# Minibinder substitutions against a Kytococcus NlpC/P60 protein

The target is an NlpC/P60 domain-containing protein from Kytococcus.

Target sequence: MPAVATRRSVLTGTAAAAVGAAAVTVGGATGASALTRTSRRNIYRTARTQEGKPYVYGANGPSAYDCSGLVQWAYKRHGITLPRSAATQYRRAKAISRRNATLGDMLFVGNYNHASHVGFYVPWNGRNYIFHAPRPGRRVVCDRIWTWRYTTRRFY

Starting binder: QDEYVDPGDLWMKVLEVNPEFAKKYPELAREIQEDYAKMPTDEDMRNDPEYRRVMREFERYLREEDQ

Structure prediction before any mutation:
């Protein structure tokens, strides 16, 4: 027997987020536009604060991460709820050419029909890196990109 | 959330716990294993002086933009 539904009428919320207070495009606020370059960079910076934390399969923060969990955690800190898995994150994002991809876009590794890994795309001085939770036994880190089998994609 | 399994991690997990998968889908299994095996180790990154220099420059650039 279950179940006495607890009636928690507790609403001393101190986490009142002032969403939409500075929405610039009031009429177009519902439009499906890309996140800004600045917001993607800021989300990347949030993810960087997690550098050194361990990889743990199934984890999505704040103490440990898997690859898609790190991405999900960082976006959530900025009010954006992403799907939990790399494959569903892949499908939510839209393709962007490597030429047009910028800091904080997503880098997905694997066959184009499925993504096996995800991290933040980090281009710098003609070289490309990935900031990610890489694999068991390692920690959140910025690595060289080690494979040609990747796509760059952007969340909108 | 719950015992959620990342589909990408699922394929690596399937290779680990289901050796018959590689027999049934040998090209896919090979691609997955090759990509995974090429990922840098912590030792690889520690021993790469160009990477260390580049990352220091990049981190300085990011700090200066925050100023």
């Amino acid at each position: 027997m279950p179940a006495v539904a607890t009636r928690r009428s507790v609403l001393t919320g101190t986490a009142a987020a002032a969403v939409g207070a500075a929405a610039v495009t009031v009429g177009g606020a519902t439009g499906a536009s890309a996140l800004t370059r600045t917001s993607r960079r800021n989300i990347y910076r949030t993810a960087r604060t997690q550098e050194g934390k361990p990889y743990v399969y199934g984890a999505n923060g704040p103490s440990a991460y898997d690859c898609s969990g790190l991405v999900q955690w960082a976006y959530k800190r900025h009010g954006i709820t992403l799907p939990r898995s790399a494959a569903t994150q892949y499908r939510r994002a839209k393709a962007i050419s490597r030429r047009n991809a910028t800091l904080g876009d997503m880098l997905f590794v694997g066959n184009y029909n499925h993504a096996s890994h995800v991290g933040f795309y980090v281009p710098w001085n003609g070289r490309n890196y990935i900031f990610h939770a890489p694999r068991p036994g390692r920690r959140v880190v910025c690595d060289r990109i080690w494979t040609w089998r990747y796509t760059t994609r952007r969340f909108y | 959330q719950d015992e959620y399994v990342d589909p990408g991690d699922l394929w690596m997990k399937v290779l680990e716990v289901n050796p018959e998968f590689a027999k049934k889908y040998p090209e896919l299994a090979r691609e997955i294993q090759e990509d995974y095996a090429k990922m840098p180790t912590d030792e690889d990154m520690r021993n790469d002086p160009e990477y260390r220099r580049v990352m220091r420059e990049f981190e300085r650039y990011l700090r200066e933009e925050d100023q």

Nothing here is measured in a lab: structures and outcomes alike are computer predictions.

## The N-terminal loop and helix 4

The first candidate is D6M/W11P, in the binder's N-terminal loop, where Asp6 rests against target Ser85 and Trp11 against target His114. The computed verdict is beneficial, and this becomes the parent sequence. The binder repositions, with Met6 meeting target His114 and both new residues touching target Ser116. Proline may restrain the loop usefully, though this pair cannot separate the effects.

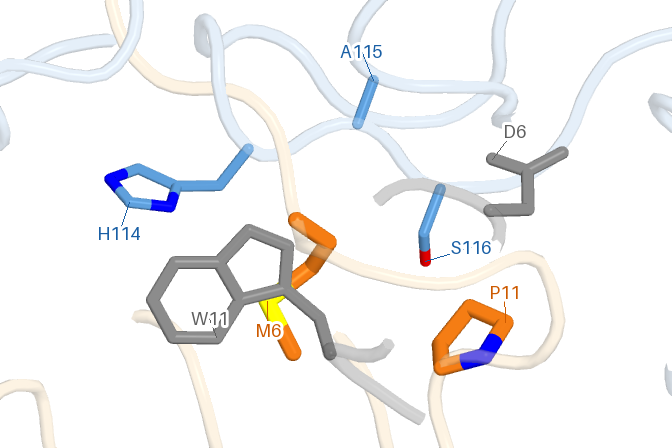
D6M/W11P near target His114 and Ser116, with the old binder overlaid on the new pose, old side chains gray, new ones orange and target residues blue. Throughout, dashed lines are the polar contacts of just the one model drawn; the discussion ignores those that don't recur across predictions.

V5L/M6D replaces binder Val5, which touches target Ala87, and Met6, which touches target His114 and Ser116. Given these substitutions, the binder is expected to bind about as well, so the parent stays. In a shifted pose, Leu5 has no stable partner and Asp6 only grazes the target. This suggests that Met6 contributes little to the preceding gain.

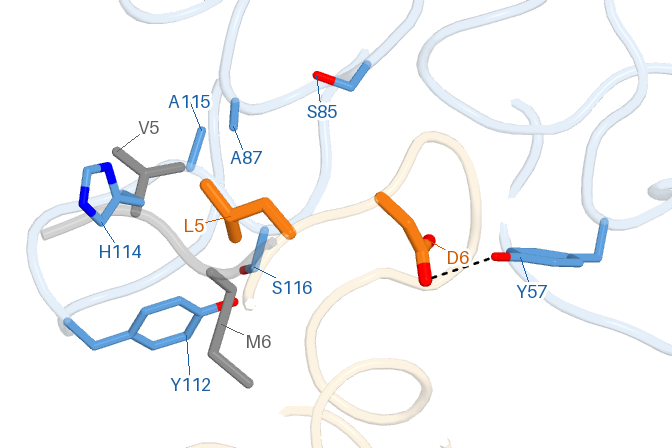
V5L/M6D near target Ser85, Ala87 and His114, with the old binder overlaid on the new pose.

L15G/V54D changes binder Leu15, a loop residue without lasting target contact, and Val54, which lies in helix 4 against target Trp124 and Tyr129. The pair is predicted to be strongly beneficial and is carried forward. As the pose adjusts, Asp54 keeps both aromatic contacts and adds a salt bridge to target Arg127, hydrogen bonds to target Asn125 and Tyr129, and a backbone hydrogen bond with Trp124. This polar network is a plausible cause, although Gly15, still off the target, could help through loop flexibility.

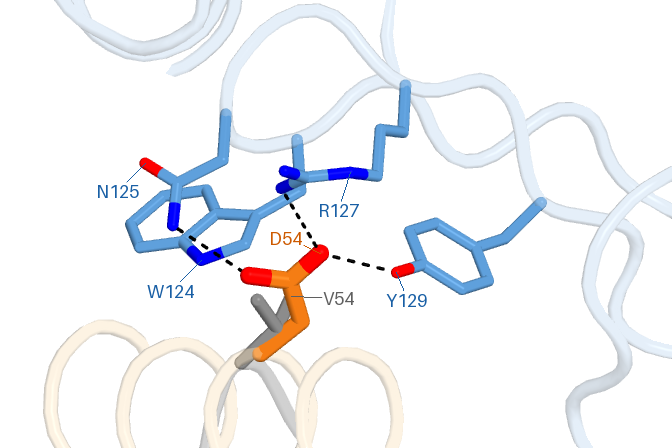
V54D among target Trp124, Asn125, Arg127 and Tyr129.

## The central interface and its flanking loops

In M39Y/Y51F, the binder's original Met39 lies in a loop against target His132, Pro134, Arg135 and Trp146, while Tyr51 in helix 4 touches target Tyr129 and hydrogen-bonds to the target's Cys142 backbone. The predicted change in binding is a large decrease, and the candidate is dropped. Tyr39 gains a hydrogen bond to target His132, but Phe51 lacks the hydroxyl for the Cys142 bond. The pose moves, and binder Asp35 loses its backbone hydrogen bond with Trp146. Either the missing hydroxyl or the extra bulk at 39 could be responsible.

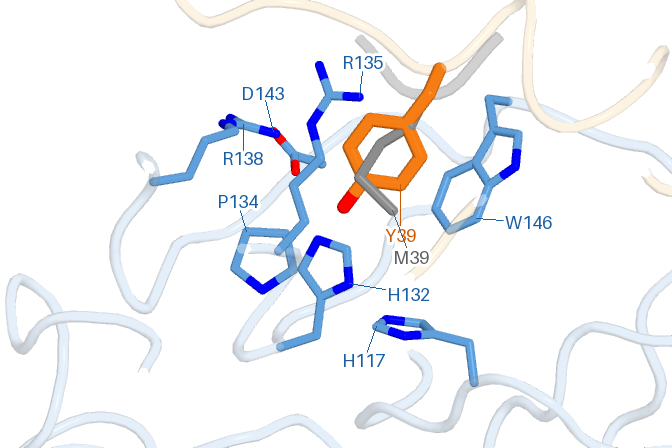
M39Y among target His132, Pro134, Arg135 and Trp146.

E50K reverses the charge of binder Glu50, in helix 4, which forms salt bridges with target Arg127 and Arg144. Modelled affinity is essentially neither gained nor lost, and the parent is kept. Lys50 still lies against Arg127 despite their like charges. The bridges seem dispensable, perhaps because water screens these charges.

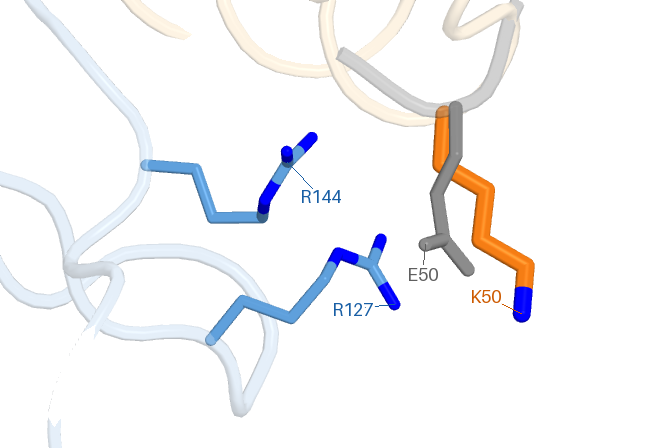
E50K beside target Arg127 and Arg144.

V14G removes a binder loop side chain that contacts target Tyr55, Arg135 and Pro136. The variant is computed to be beneficial and becomes the parent sequence. Gly14 only brushes the target, but in the new pose binder Pro11 meets target His114 and Ser116, and binder Tyr25 also reaches His114. Binder Asp9 meanwhile loses hydrogen bonds. Glycine may let the loop settle into a better overall fit.

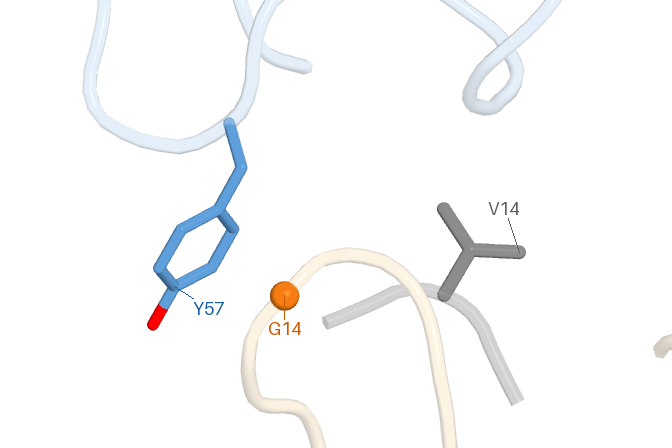
V14G near target Tyr57, with the old binder overlaid on the new pose.

E31Y/P40I alters binder Glu31, in helix 2 against target Arg149, and Pro40, in a loop against target Asp143 and Trp146. With this pair the binder is predicted to bind worse, so the candidate is set aside. Tyr31 still touches Arg149. Ile40 retains a backbone hydrogen bond with target Arg138 but loses proline's packing, which may explain the decline.

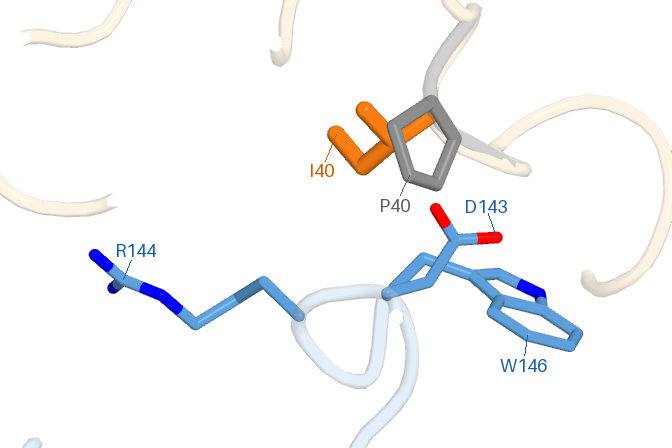
P40I beside target Asp143, Arg144 and Trp146.

P11W/K13A replaces binder Pro11, which sits on target His114 and Ser116, and Lys13, which skims target Tyr57. Applied to the parent, it is predicted to be detrimental and is not kept. The binder shifts, bringing Ala13 against Tyr57 and leaving Trp11 only glancing contact with Ser116. Losing proline's compact fit is a possible cause.

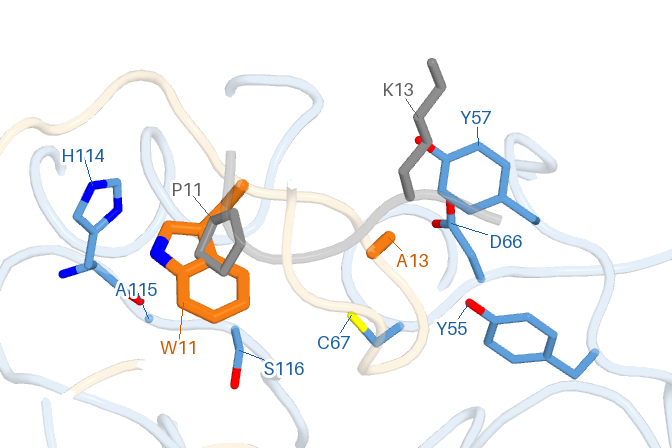
P11W/K13A near target Tyr57, His114 and Ser116.

Y25L/E50L changes binder Tyr25, a loop residue on target His114, and Glu50, the partner of target Arg127 and Arg144. Computed binding decreases, and the parent stands. In an altered pose, Leu25 meets target Tyr112, Leu50 touches Arg127 without a salt bridge, and binder Pro11 loses its contacts. Since position 50 tolerates lysine, Y25L is the likelier cause, though neither leucine is tested alone.

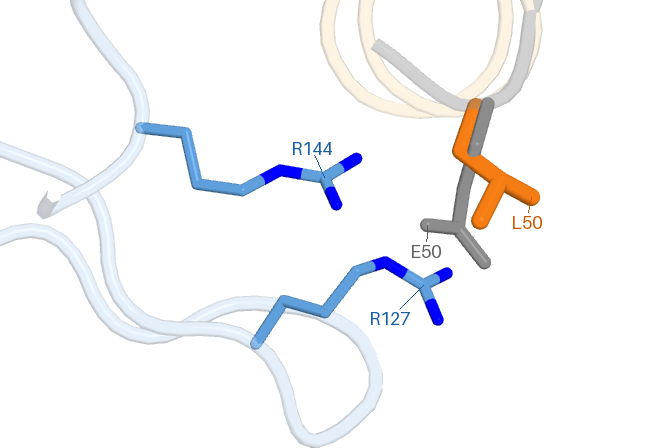
E50L beside target Arg127 and Arg144.

## Helix 4 and the patch around target His114

D54S/Y61L alters binder Asp54, with its polar network, and Tyr61, which leans on target Trp124. As a result, predicted affinity is lost, and the pair is discarded. Leu61 still contacts Trp124, whereas Ser54 keeps only the backbone hydrogen bond with it. Short, uncharged serine probably cannot replace the carboxylate's links to target Asn125, Arg127 and Tyr129.

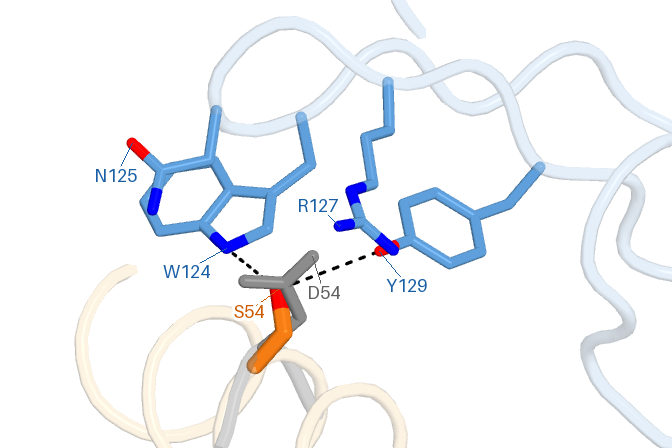
D54S among target Trp124, Asn125, Arg127 and Tyr129.

P11W alone replaces the binder proline lying on target His114 and Ser116. The modelled verdict is detrimental, so Pro11 stays. The pose changes, and Trp11 leaves that patch for faint contacts with target Tyr55, Tyr57, Pro134 and Arg135. This isolates a preference for proline over tryptophan, plausibly reflecting its smaller size or restrained backbone.

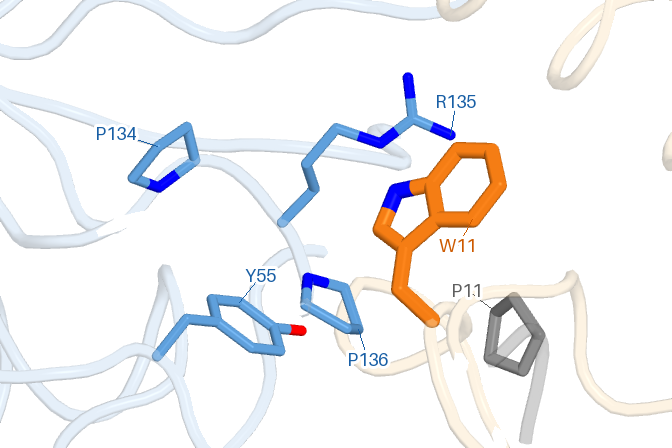
P11W near target Tyr55, Pro134 and Arg135, with the old binder overlaid on the new pose.

Y61T/E65D falls late in helix 4, where binder Tyr61 touches target Trp124 and Glu65 pairs with target Arg41 and Arg45. Given both, the binder is expected to bind worse, and the parent is retained. Thr61 still meets Trp124, but Asp65 bridges only to Arg41. Aspartate's shorter reach, threonine's smaller surface, or both may be the cost.

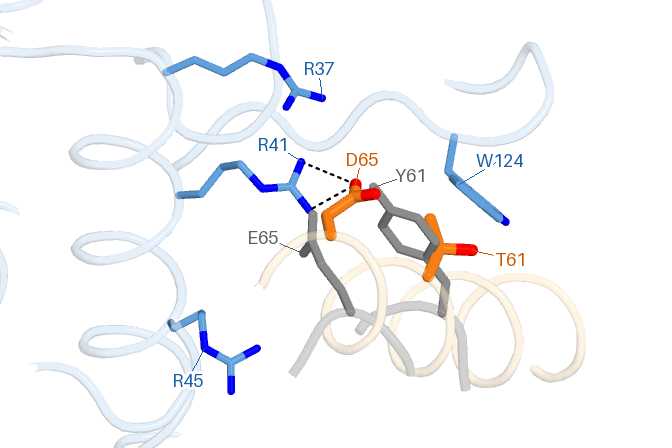
Y61T/E65D near target Arg41, Arg45 and Trp124.

F21L/E59K replaces binder Phe21, in helix 1 against target His114, and Glu59, in helix 4 just within reach of target Arg48. The pair is predicted to harm binding and is not adopted. The binder moves, Leu21 makes no lasting contact, and binder Pro11 also leaves His114. Lys59 forms a salt bridge with target Glu51 but sits near the positive Arg48. Lost packing and repulsion are both credible causes.

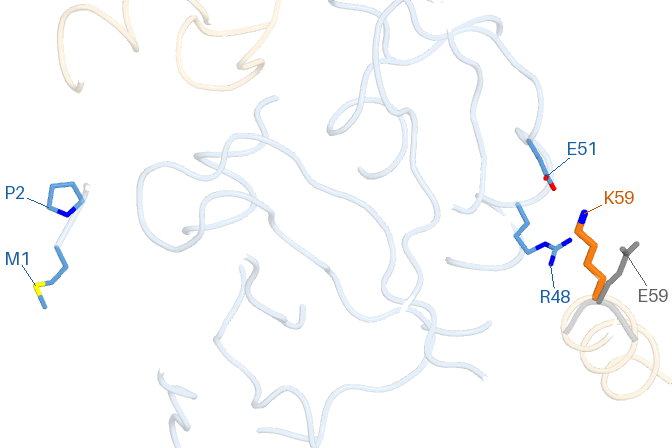
E59K beside target Arg48 and Glu51.

V5W/D54M changes binder Val5, now against target Thr88, and Asp54, bonded to target Trp124, Asn125, Arg127 and Tyr129. The predicted change in binding is a decrease, leaving the parent in place. Trp5 contacts target Ala87 and Arg91 and hydrogen-bonds to Thr88. Met54 preserves the aromatic packing but none of the polar bonds, suggesting that packing alone is insufficient there.

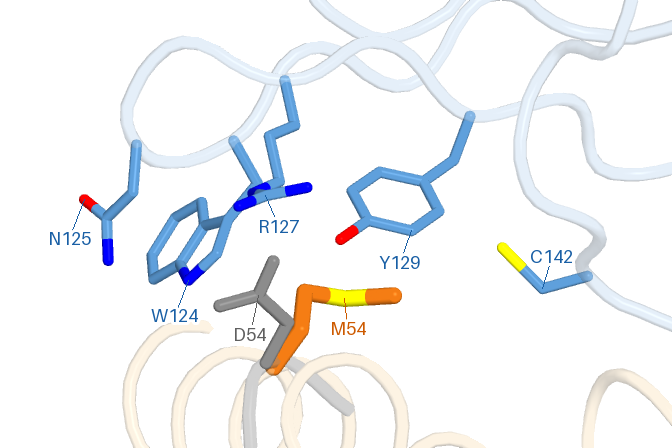
D54M among target Trp124, Asn125, Arg127 and Tyr129.

## Helix 2 and its neighbors

I32F/D54T alters binder Ile32, in helix 2 against target Ser116, and Asp54, with the same polar partners. Modelled affinity is lost as a result, and the candidate is dropped. Phe32 extends to target Gly110, Asn111 and His114. Thr54 keeps the packing and backbone hydrogen bond but lacks the salt bridge and the other hydrogen bonds. As with serine and methionine, the missing carboxylate is the likely reason.

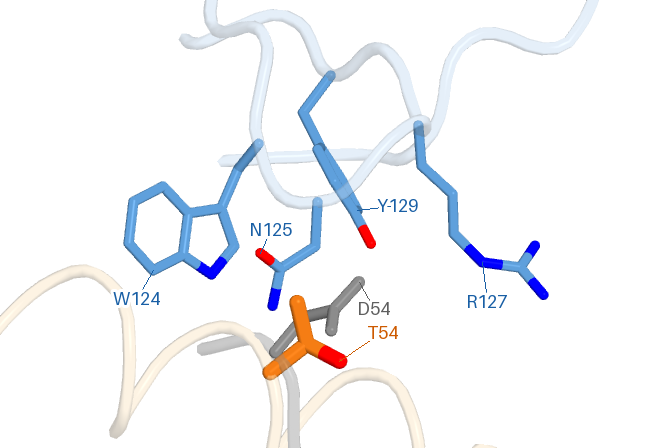
D54T among target Trp124, Asn125, Arg127 and Tyr129.

E34Y/Y36Q lies in helix 2, where binder Glu34 grazes target Arg149 and Tyr36 rests on target Arg135. The computed verdict is inconsequential, and the parent remains. Tyr34 has no stable partner, while Gln36 loses the packing but retains a backbone hydrogen bond with Arg135. Neither original side chain appears essential.

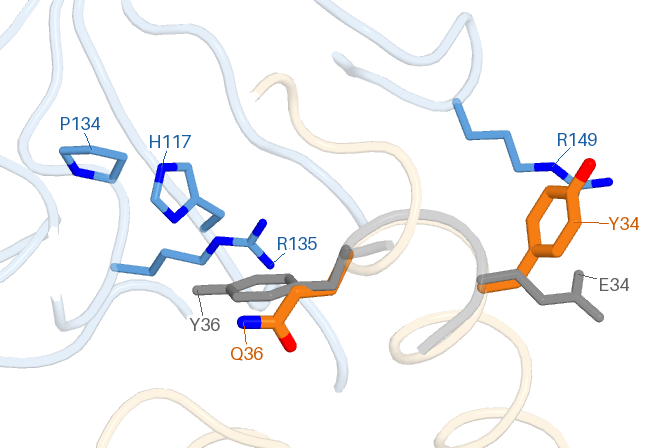
E34Y/Y36Q near target Arg135 and Arg149.

## What the target wants from a binder

The best candidate overall carries D6M/W11P/V14G/L15G/V54D. It is predicted to bind far better than the starting binder, with a confidently modelled interface.

Final binder: QDEYVMPGDLPMKGGEVNPEFAKKYPELAREIQEDYAKMPTDEDMRNDPEYRRDMREFERYLREEDQ

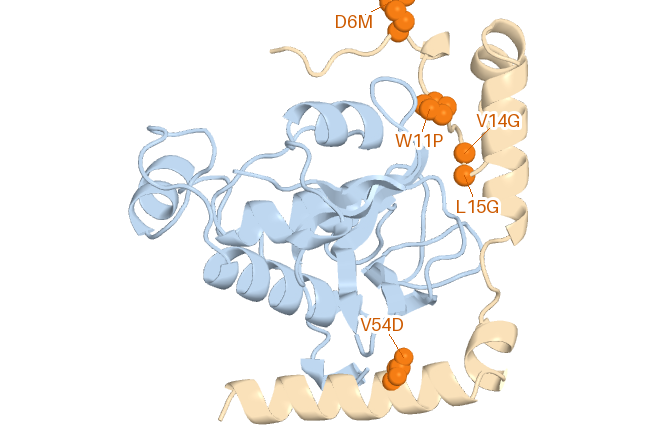
The final complex, with the target pale blue, the binder pale orange and side chains that differ from the start as orange spheres.

The predictions favor a helix 4 that combines acidic and aromatic side chains. Binder Asp54 engages target Asn125, Arg127 and Tyr129, and every candidate replacing it is predicted to fare worse, though always alongside another substitution. Binder Tyr51 bonds to the target's Cys142 backbone, Tyr61 covers target Trp124, and Glu65 reaches target Arg41 and Arg45. Binder Phe58, never varied, sits among target Tyr44, Leu103, Val122 and Trp124.

In the center, the models favor keeping binder Met39 and Pro40 against target Trp146, beside the unvaried binder Asp35 and its salt bridge to target Arg149. Around target His114, they favor proline at binder position 11 and probably aromatic rings at 21 and 25, with glycine at 14 in the adjoining loop.

The predictions argue against tryptophan at binder position 11 and, on the evidence of paired substitutions, against removing the carboxylate at 54, shrinking 61 and 65 together, and especially combining M39Y with Y51F. Positions 34, 36 and 50 appear more tolerant. Extra contacts from bulky residues at 5 or 32 do not appear to make up for losing the polar network at 54.